# Fitting a minibinder to an antitoxin domain

The surface this binder covers is a mostly helical patch bordered by loops, where leucines and a tyrosine lie among polar and charged side chains. It belongs to the Antitoxin Xre/MbcA/ParS-like toxin-binding domain-containing protein of Thalassorhabdomicrobium marinisediminis.

Target sequence: MSEEAWAEARGPDSAGPLSQDQLLRLSGILGIYQSLELFFSKPMARDWLTKPNDGPLFGGLRPVDAALAGGLPMIVQIRDHVDALLQGN

Starting binder, 94 residues: MSEEEKKALSEKIKKLAKKEGVPLSEAELEEILERVVVFVEIAIEFAKPDLKKFPSKEERLKLIEEIDEEFYKFFRRLLRRVRRRRRRRRRRRR

Modelled complex:
Amino acid sequence: MSEEAWAEARGPDSAGPLSQDQLLRLSGILGIYQSLELFFSKPMARDWLTKPNDGPLFGGLRPVDAALAGGLPMIVQIRDHVDALLQGN
Amino acid sequence: MSEEEKKALSEKIKKLAKKEGVPLSEAELEEILERVVVFVEIAIEFAKPDLKKFPSKEERLKLIEEIDEEFYKFFRRLLRRVRRRRRRRRRRRR
């Protein structure tokens, strides 16, 4: 299905399809969530993303808010941080 | 997410699990649905800058279809977890 056909199917007030950058950001944050879900019990994975974090990477922001503000570069840093955490560091 | 949207997701999860050869118990379905709901909510939140201020139910469901690759990876991991729990129960009983 083409992107143009998708846009027409959305109706008169539709925005265009997600940009490549937005898809990469989305893929990154969903990947972080999946990693936490595999490692932690159910409530811990969501809680980790949505609770303020005083670590140097987040400075009191919730990790989900840091990811929204910082975009793809921040998402990459968060992914590296989570990978190190899950390895026991 | 509305109860109607959760019902639609629940039916989709049931069909996909059956297709993957892992038909779910009601308890397993409920557990997976909870995680899928969180997955969907994260996806919508990150897509918001490009959606209308109040995206329709259909627009939210279409967003999930557009990121189907990531959803499928996540869903397959959840099903692998179900299989592993079933294998551990059999070993403990033995």

All structures and binding effects here are computed predictions, not measurements. Each round makes replacements in the binder and compares the result with the running best. At first that is the starting design, which has no reliably modelled position on the target.

## Round 1: glutamine in place of Arg35, arginine in place of Asp50 and Glu70

Binder residues 35 and 50 lie in the second helix and 70 in the third, all without known partners. What does rearranging their charges do?

Prediction: Binding is expected to be weaker, so the starting design stays. The placement remains uncertain, leaving no contacts to explain the loss or single out one replacement.

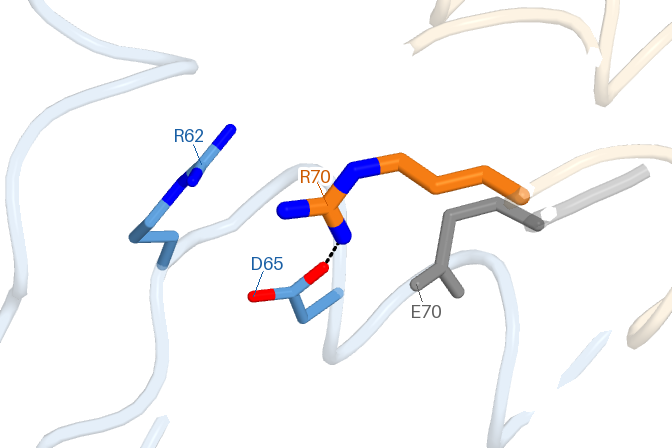
Arginine in place of Glu70 near target Arg62 and Asp65, with the old binder laid onto the new pose, the old side chain gray, the new one orange and target residues blue. Only one of the repeated predictions is pictured each time, with dashes for its possible hydrogen bonds; some don't hold up in repeat predictions, and the text doesn't count them.

## Round 2: phenylalanine in place of Leu51

Leu51 sits in a binder loop, with no contacts that can be trusted. Does an aromatic ring there matter?

Prediction: The modelled interaction is about the same, and leucine stays. One hydrophobic side chain succeeds another, and the binder still finds no definite position.

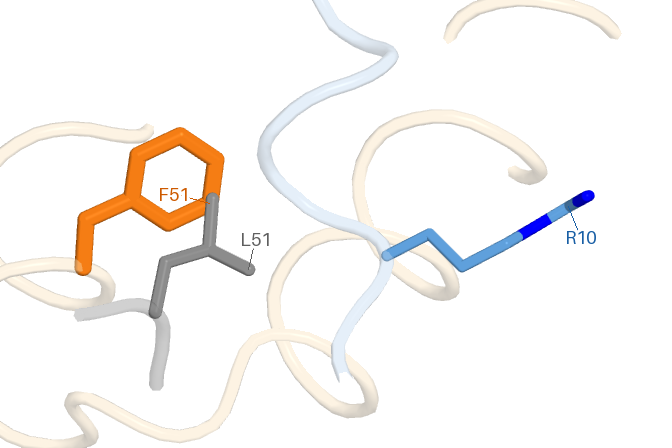
Phenylalanine in place of Leu51, with target Arg10.

## Round 3: leucine in place of Ile67

Ile67, in the binder's third helix, also has no established partner. What follows from moving the branch in its side chain?

Prediction: Predicted binding hardly changes, and isoleucine is kept. The docking is still unresolved, and these isomers may simply be too alike to matter here.

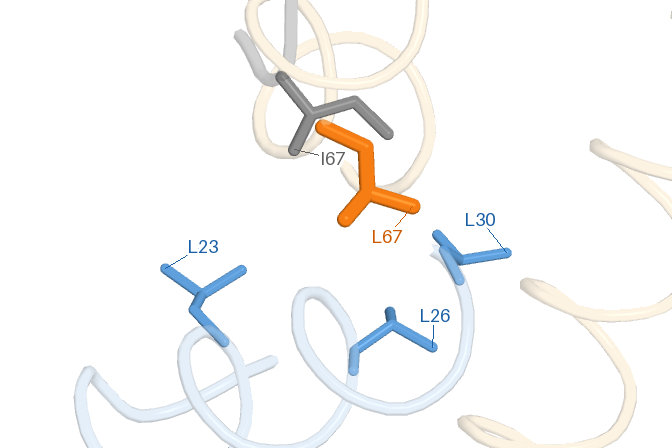
Leucine in place of Ile67, with target Leu23, Leu26 and Leu30.

## Round 4: glutamine in place of Lys62

Lys62 carries a positive charge on the third helix of this still unplaced binder. How does a neutral amide compare?

Prediction: The variant is predicted to bind more tightly and becomes the running best. A credible complex appears, with Gln62 resting against target Pro17. An uncharged side chain is probably easier to settle against this nonpolar part of the target's loop.

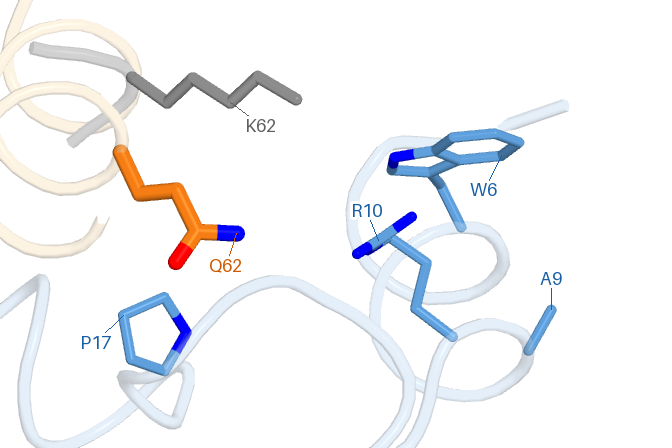
Glutamine in place of Lys62, with target Trp6, Ala9, Arg10 and Pro17.

## Round 5: leucine in place of Lys48

Lys48, in the second helix, makes no lasting contact with the target. What happens when it turns hydrophobic?

Prediction: Predicted binding is much weaker, and lysine stays. The binder no longer docks reliably. No lost contact of Lys48 explains this, though an exposed leucine might favor a competing arrangement.

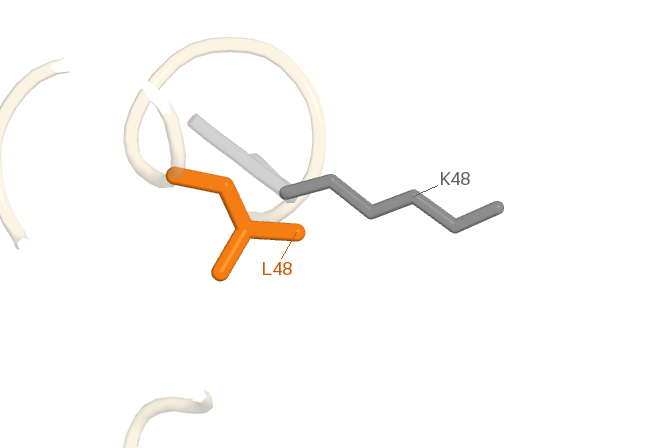
Leucine in place of Lys48, with no target residue close enough to draw.

## Round 6: glutamine in place of Glu59

Glu59, in the third helix, has no consistent target partner either. Does its charge count?

Prediction: The modelled interaction gets weaker, so glutamate remains. The placement again becomes uncertain. Direct contacts offer no explanation, but the charge may help to steady the binder's own helix.

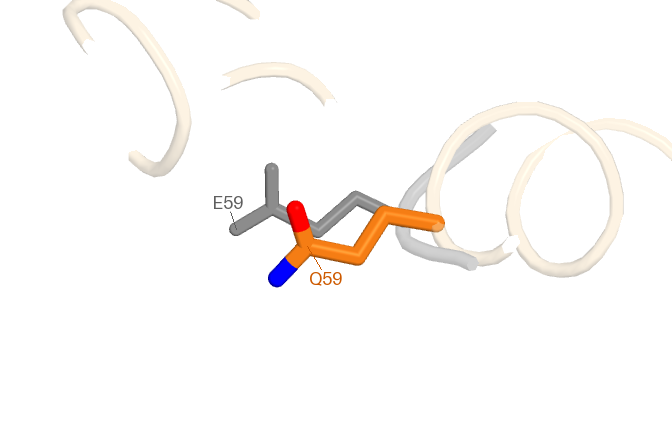
Glutamine in place of Glu59, with the variant laid onto the earlier pose and no target residue near enough to show.

## Round 7: asparagine in place of Val38

From the second helix, Val38 leans on target Tyr33 and Arg46. How does a polar residue of similar size fare?

Prediction: There is little change in predicted binding, and valine is retained. Asn38 touches both partners and adds a hydrogen bond to target Arg46, but the binder shifts and Gln62 leaves target Pro17. Gain and loss may cancel.

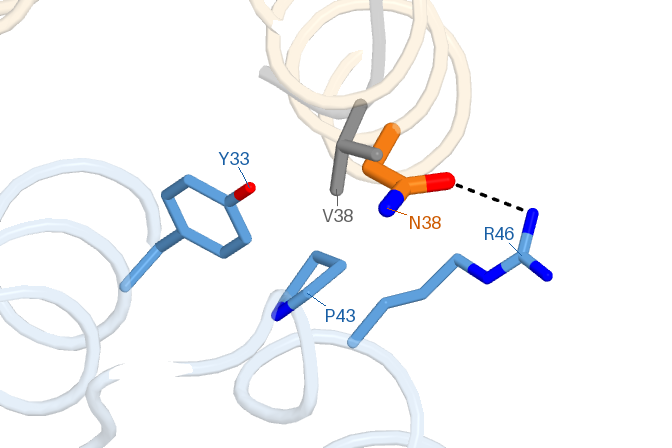
Asparagine in place of Val38, with target Tyr33, Pro43 and Arg46.

## Round 8: methionine in place of Phe46, tryptophan in place of Ile67, tyrosine in place of Glu70

Binder Phe46, in the second helix, nestles against target Ile29, Val64, Ala67 and Leu68. Binder Ile67 and Glu70 touch target Leu30, and Glu70 also hydrogen-bonds to target Ser27. What comes of removing one ring and adding two?

Prediction: This design is predicted to bind far more weakly and is set aside. It has no dependable placement. Losing the ring from a hydrophobic patch could be responsible, as could crowding near target Leu30, and the three effects cannot be separated.

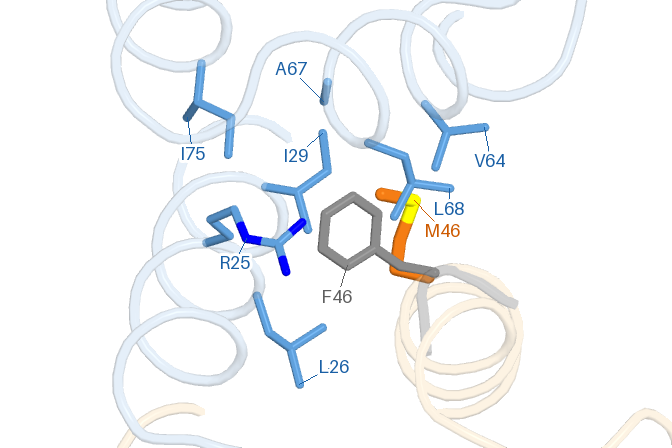
Methionine in place of Phe46, with the variant laid onto the earlier pose near target Ile29, Val64, Ala67 and Leu68.

## Round 9: methionine in place of Asp50, glutamate in place of Phe54, valine in place of Glu66

Binder Asp50 touches target Gln22, and Glu66, in the third helix, touches target Leu23. Phe54, in a loop, has no regular partner. How does this exchange of acidic and hydrophobic residues play out?

Prediction: Predicted binding is stronger, and all three replacements enter the running best. Met50 adds target Leu26, Val66 adds target Leu26 and Ser27, and Glu54 stays free. Binder Glu58 and Glu59 now meet target Pro17 and Leu18 respectively, and Gln62 hydrogen-bonds to that leucine's backbone. Nonpolar side chains plausibly suit this leucine-rich stretch better than acids, although no replacement can be credited alone.

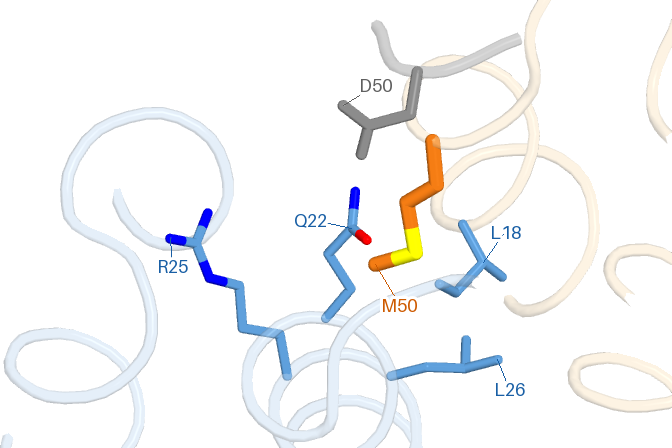
Methionine in place of Asp50, with target Leu18, Gln22, Arg25 and Leu26.

## Round 10: proline in place of Leu63

Leu63 lies within the third helix, against target Leu18. What does proline do here?

Prediction: The modelled interaction gets much weaker, and leucine stays. Pro63 still touches target Leu18, but binder Glu58, Glu59 and Gln62 lose their contacts with target Pro17, Leu18 and Leu23 respectively, despite gains at Met50 and Glu70. Lacking a backbone amide hydrogen, proline probably distorts the helix that presents these neighbors.

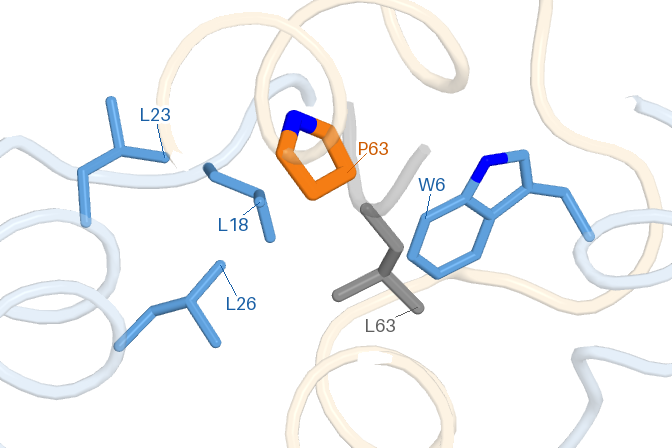
Proline in place of Leu63, with target Trp6, Leu18, Leu23 and Leu26.

## Round 11: phenylalanine in place of Ile42

Ile42, in the second helix, touches only target Tyr33. What happens with a larger, flatter side chain?

Prediction: The design is predicted to bind far more tightly, making it the running best. Phe42 reaches target Ile29, Leu30, Tyr33, Leu49, Thr50 and Val64. Target Tyr33 trades its contacts with binder Arg35 and Val38 for a hydrogen bond to the backbone of binder Phe39. The ring appears to fill a largely hydrophobic pocket that isoleucine leaves empty.

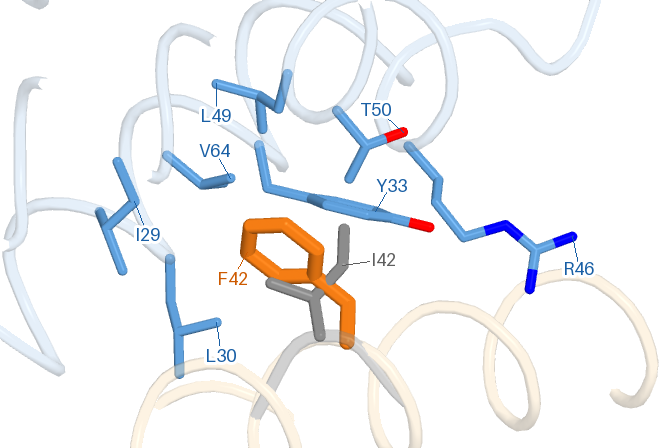
Phenylalanine in place of Ile42, with target Ile29, Leu30, Tyr33, Leu49, Thr50 and Val64.

## Round 12: alanine in place of Val38

Val38 now rests against target Arg46 alone. How does a smaller residue compare?

Prediction: Weaker binding is predicted, so valine stays. Ala38 only grazes target Tyr33, which loses its hydrogen bond to the Phe39 backbone, and target Arg46 switches its salt bridge from binder Glu41 to Glu45. Since asparagine is tolerated in round 7, moderate bulk may matter more here than hydrophobicity.

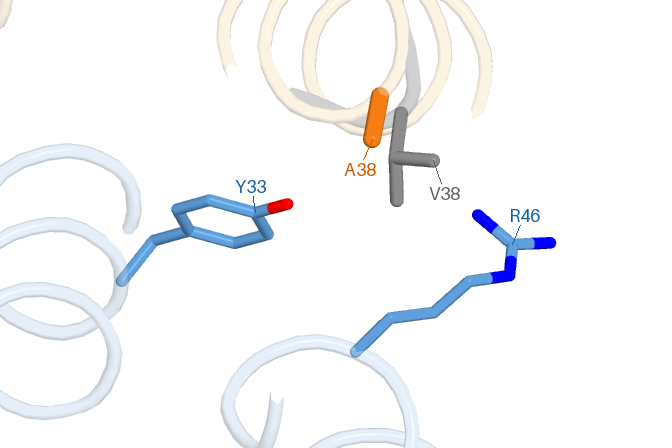
Alanine in place of Val38, with target Tyr33 and Arg46.

## Round 13: asparagine in place of Glu70

Glu70 lies against target Ser27 and Leu30 and hydrogen-bonds to target Gln34. What is the effect of a shorter, neutral side chain?

Prediction: The modelled interaction holds about level, and glutamate is kept. Asn70 still touches target Leu30 and hydrogen-bonds to Ser27 instead, while binder Met50 and Leu63 each lose a leucine contact. One polar partner seems able to stand in for another.

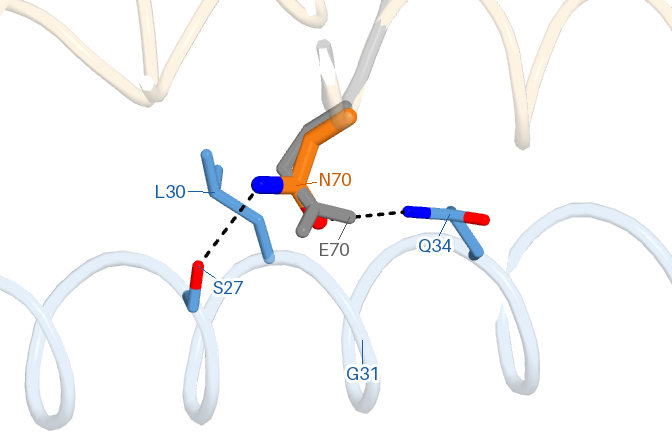
Asparagine in place of Glu70, with target Ser27, Leu30, Gly31 and Gln34.

## Round 14: glutamine in place of Glu58, arginine in place of Gln62, histidine in place of Ile67

On the third helix, Glu58 touches target Pro17, and Ile67 just brushes target Leu26. Gln62 meets target Pro17, Leu18 and Leu23 and hydrogen-bonds to the Leu18 backbone. What does a more positive helix do?

Prediction: Predicted binding is far weaker, and the running best stands. The binder shifts, Gln58 loses contact, and Arg62 touches only target Ala15, although His67 reaches target Leu23, Leu26 and Ser27. A cost from positive charge at binder position 62 would fit round 4, but the other replacements may contribute.

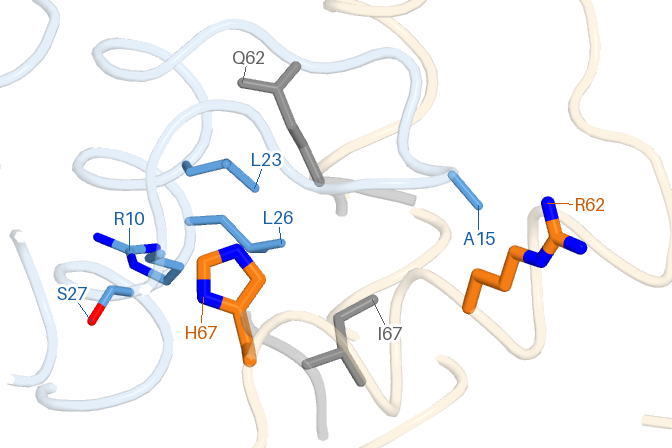
Arginine in place of Gln62 and histidine in place of Ile67, with the old binder laid onto the new pose near target Ala15, Leu23, Leu26 and Ser27.

## Round 15: tryptophan in place of Val38, threonine in place of Met50, histidine in place of Phe74

Val38 touches target Arg46. Met50 lies along target Gln22, Arg25 and Leu26, its backbone hydrogen-bonded to Gln22. Phe74, in the third helix, covers target Tyr33, Gln34, Glu37 and Leu38. How does the interface respond?

Prediction: The modelled interaction becomes much weaker, and none of these is kept. In a shifted complex, Trp38 meets target Pro43, Thr50 keeps only target Gln22, and His74 only target Gln34. Reduced nonpolar packing and an oversized residue at binder position 38 are both plausible causes.

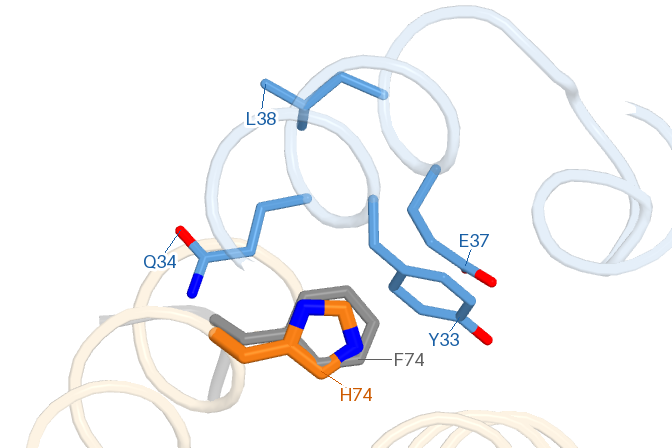
Histidine in place of Phe74, with target Tyr33, Gln34, Glu37 and Leu38.

## Round 16: alanine in place of Leu61

Leu61, in the third helix, forms no persistent target contact. Does trimming it make a difference?

Prediction: Predicted binding is essentially unchanged, and leucine remains. Ala61 also has no partner, which may explain the tolerance, although binder Ala47 and Met50 slip off target Leu26.

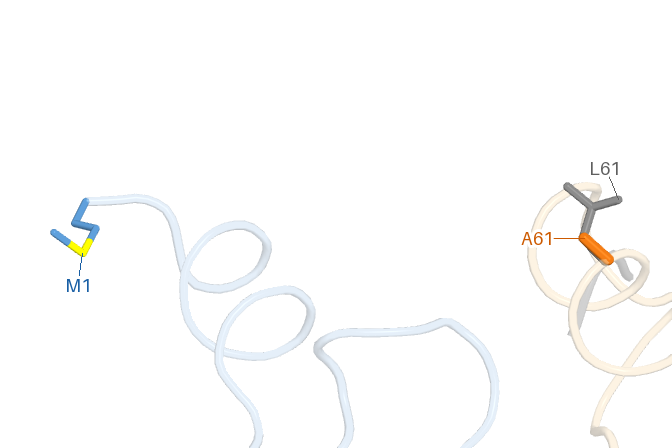
Alanine in place of Leu61, with target Met1.

## Round 17: tyrosine in place of Phe39, glycine in place of Glu58, valine in place of Leu78

Phe39, in the second helix, contacts target Leu30, Tyr33 and Gln34, with its backbone hydrogen-bonded to Tyr33. Glu58 touches target Pro17, and Leu78, in the third helix, touches target Leu38. What follows from one added hydroxyl and two smaller residues?

Prediction: The variant is predicted to bind much more weakly and is dropped. The binder moves, and Tyr39 keeps its packing on target Leu30 and Tyr33 but hydrogen-bonds to Gln34 instead. Gly58 loses contact, Val78 scarcely reaches target Leu38, and the salt bridge from binder Glu41 to target Arg46 disappears. Several losses may add up.

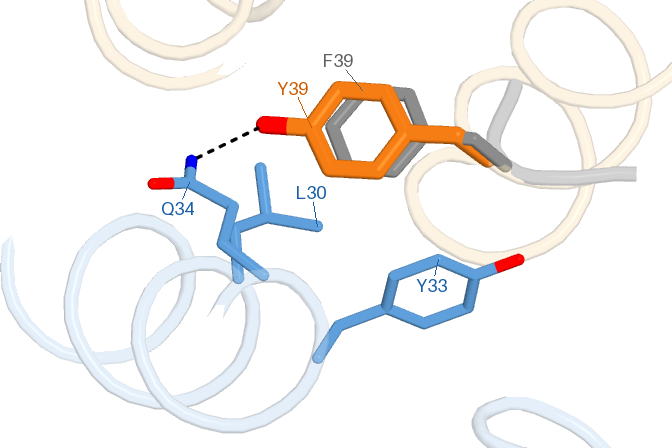
Tyrosine in place of Phe39, with target Leu30, Tyr33 and Gln34.

## Round 18: tyrosine in place of Phe39

Phe39 has the same partners, target Leu30, Tyr33 and Gln34. What does the hydroxyl do alone?

Prediction: Predicted binding is weaker, so phenylalanine stays. Tyr39 keeps target Leu30, Tyr33 and the backbone hydrogen bond, but loses Gln34. The hydroxyl may be awkward to accommodate here. The loss is smaller than in round 17, suggesting that the other replacements there add to the cost.

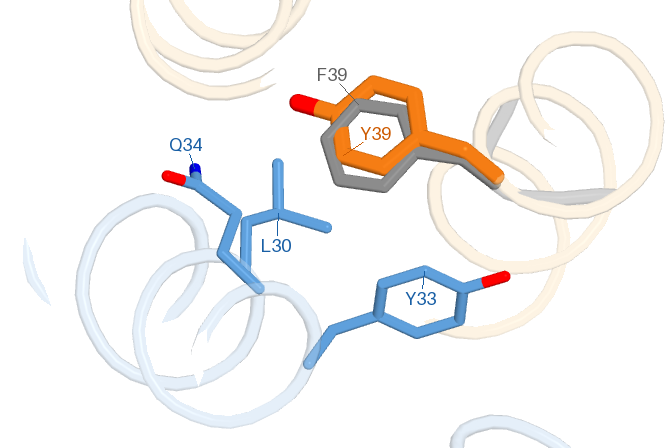
Tyrosine alone in place of Phe39, with target Leu30, Tyr33 and Gln34.

## Round 19: glutamate in place of Arg77

Arg77, in the third helix, lies against target Leu38. What does reversing its charge do?

Prediction: The modelled interaction gets weaker, and arginine is retained. Glu77 still touches target Leu38, but binder Leu78 loses that contact and Met50 leaves target Leu26. Repulsion from nearby target Glu37 is possible, though the contacts do not establish it.

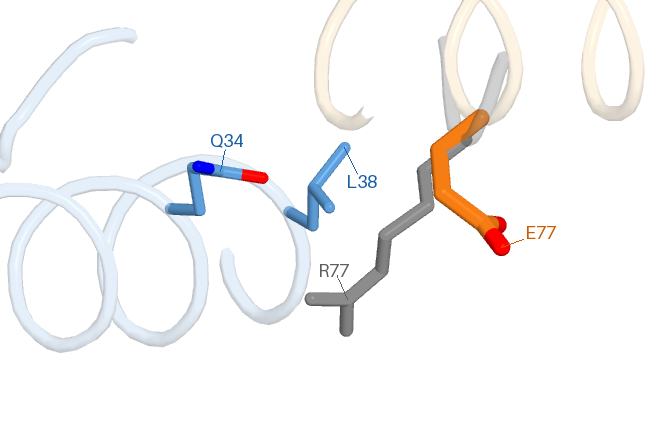
Glutamate in place of Arg77, with target Gln34 and Leu38.

## The overall best design

The best design comes from round 11 and carries Phe42, Met50, Glu54, Gln62 and Val66. Its interface is modelled with confidence, and it is predicted to bind far more tightly than the starting design.

Final sequence: MSEEEKKALSEKIKKLAKKEGVPLSEAELEEILERVVVFVEFAIEFAKPMLKKEPSKEERLQLIEVIDEEFYKFFRRLLRRVRRRRRRRRRRRR

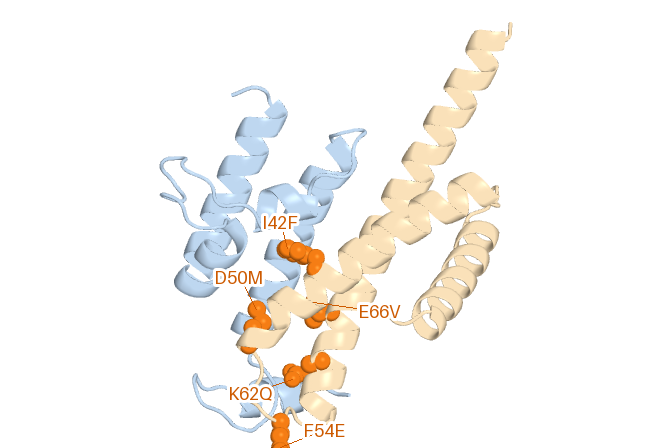
The whole final complex, with the target pale blue, the binder pale orange and side chains that differ from the start as orange spheres.

## What this target wants from a binder

The predictions favor an aromatic core on the binder's second helix. The clearest case is Phe42, in the pocket lined by target Ile29, Leu30, Tyr33, Leu49, Thr50 and Val64. Beside it, binder position 39 prefers phenylalanine to tyrosine. Binder Phe46 near target Val64, Phe74 near target Leu38, and the nonpolar Met50 and Val66 around target Leu26 extend the packing, though each is tested only in combination.

Around that core, the models favor binder glutamine at 62 against the target's Pro17 and Leu18, a medium-sized residue at 38, and arginine over glutamate at 77. Binder position 70 accepts either glutamate or asparagine, while Arg35 and Glu41 form salt bridges with target Glu37 and Arg46.

The predictions argue against proline at binder position 63, lysine at 62 and alanine at 38. They also discourage leucine at 48 and glutamine at 59, a reminder that charged residues can matter even when they show no direct contact.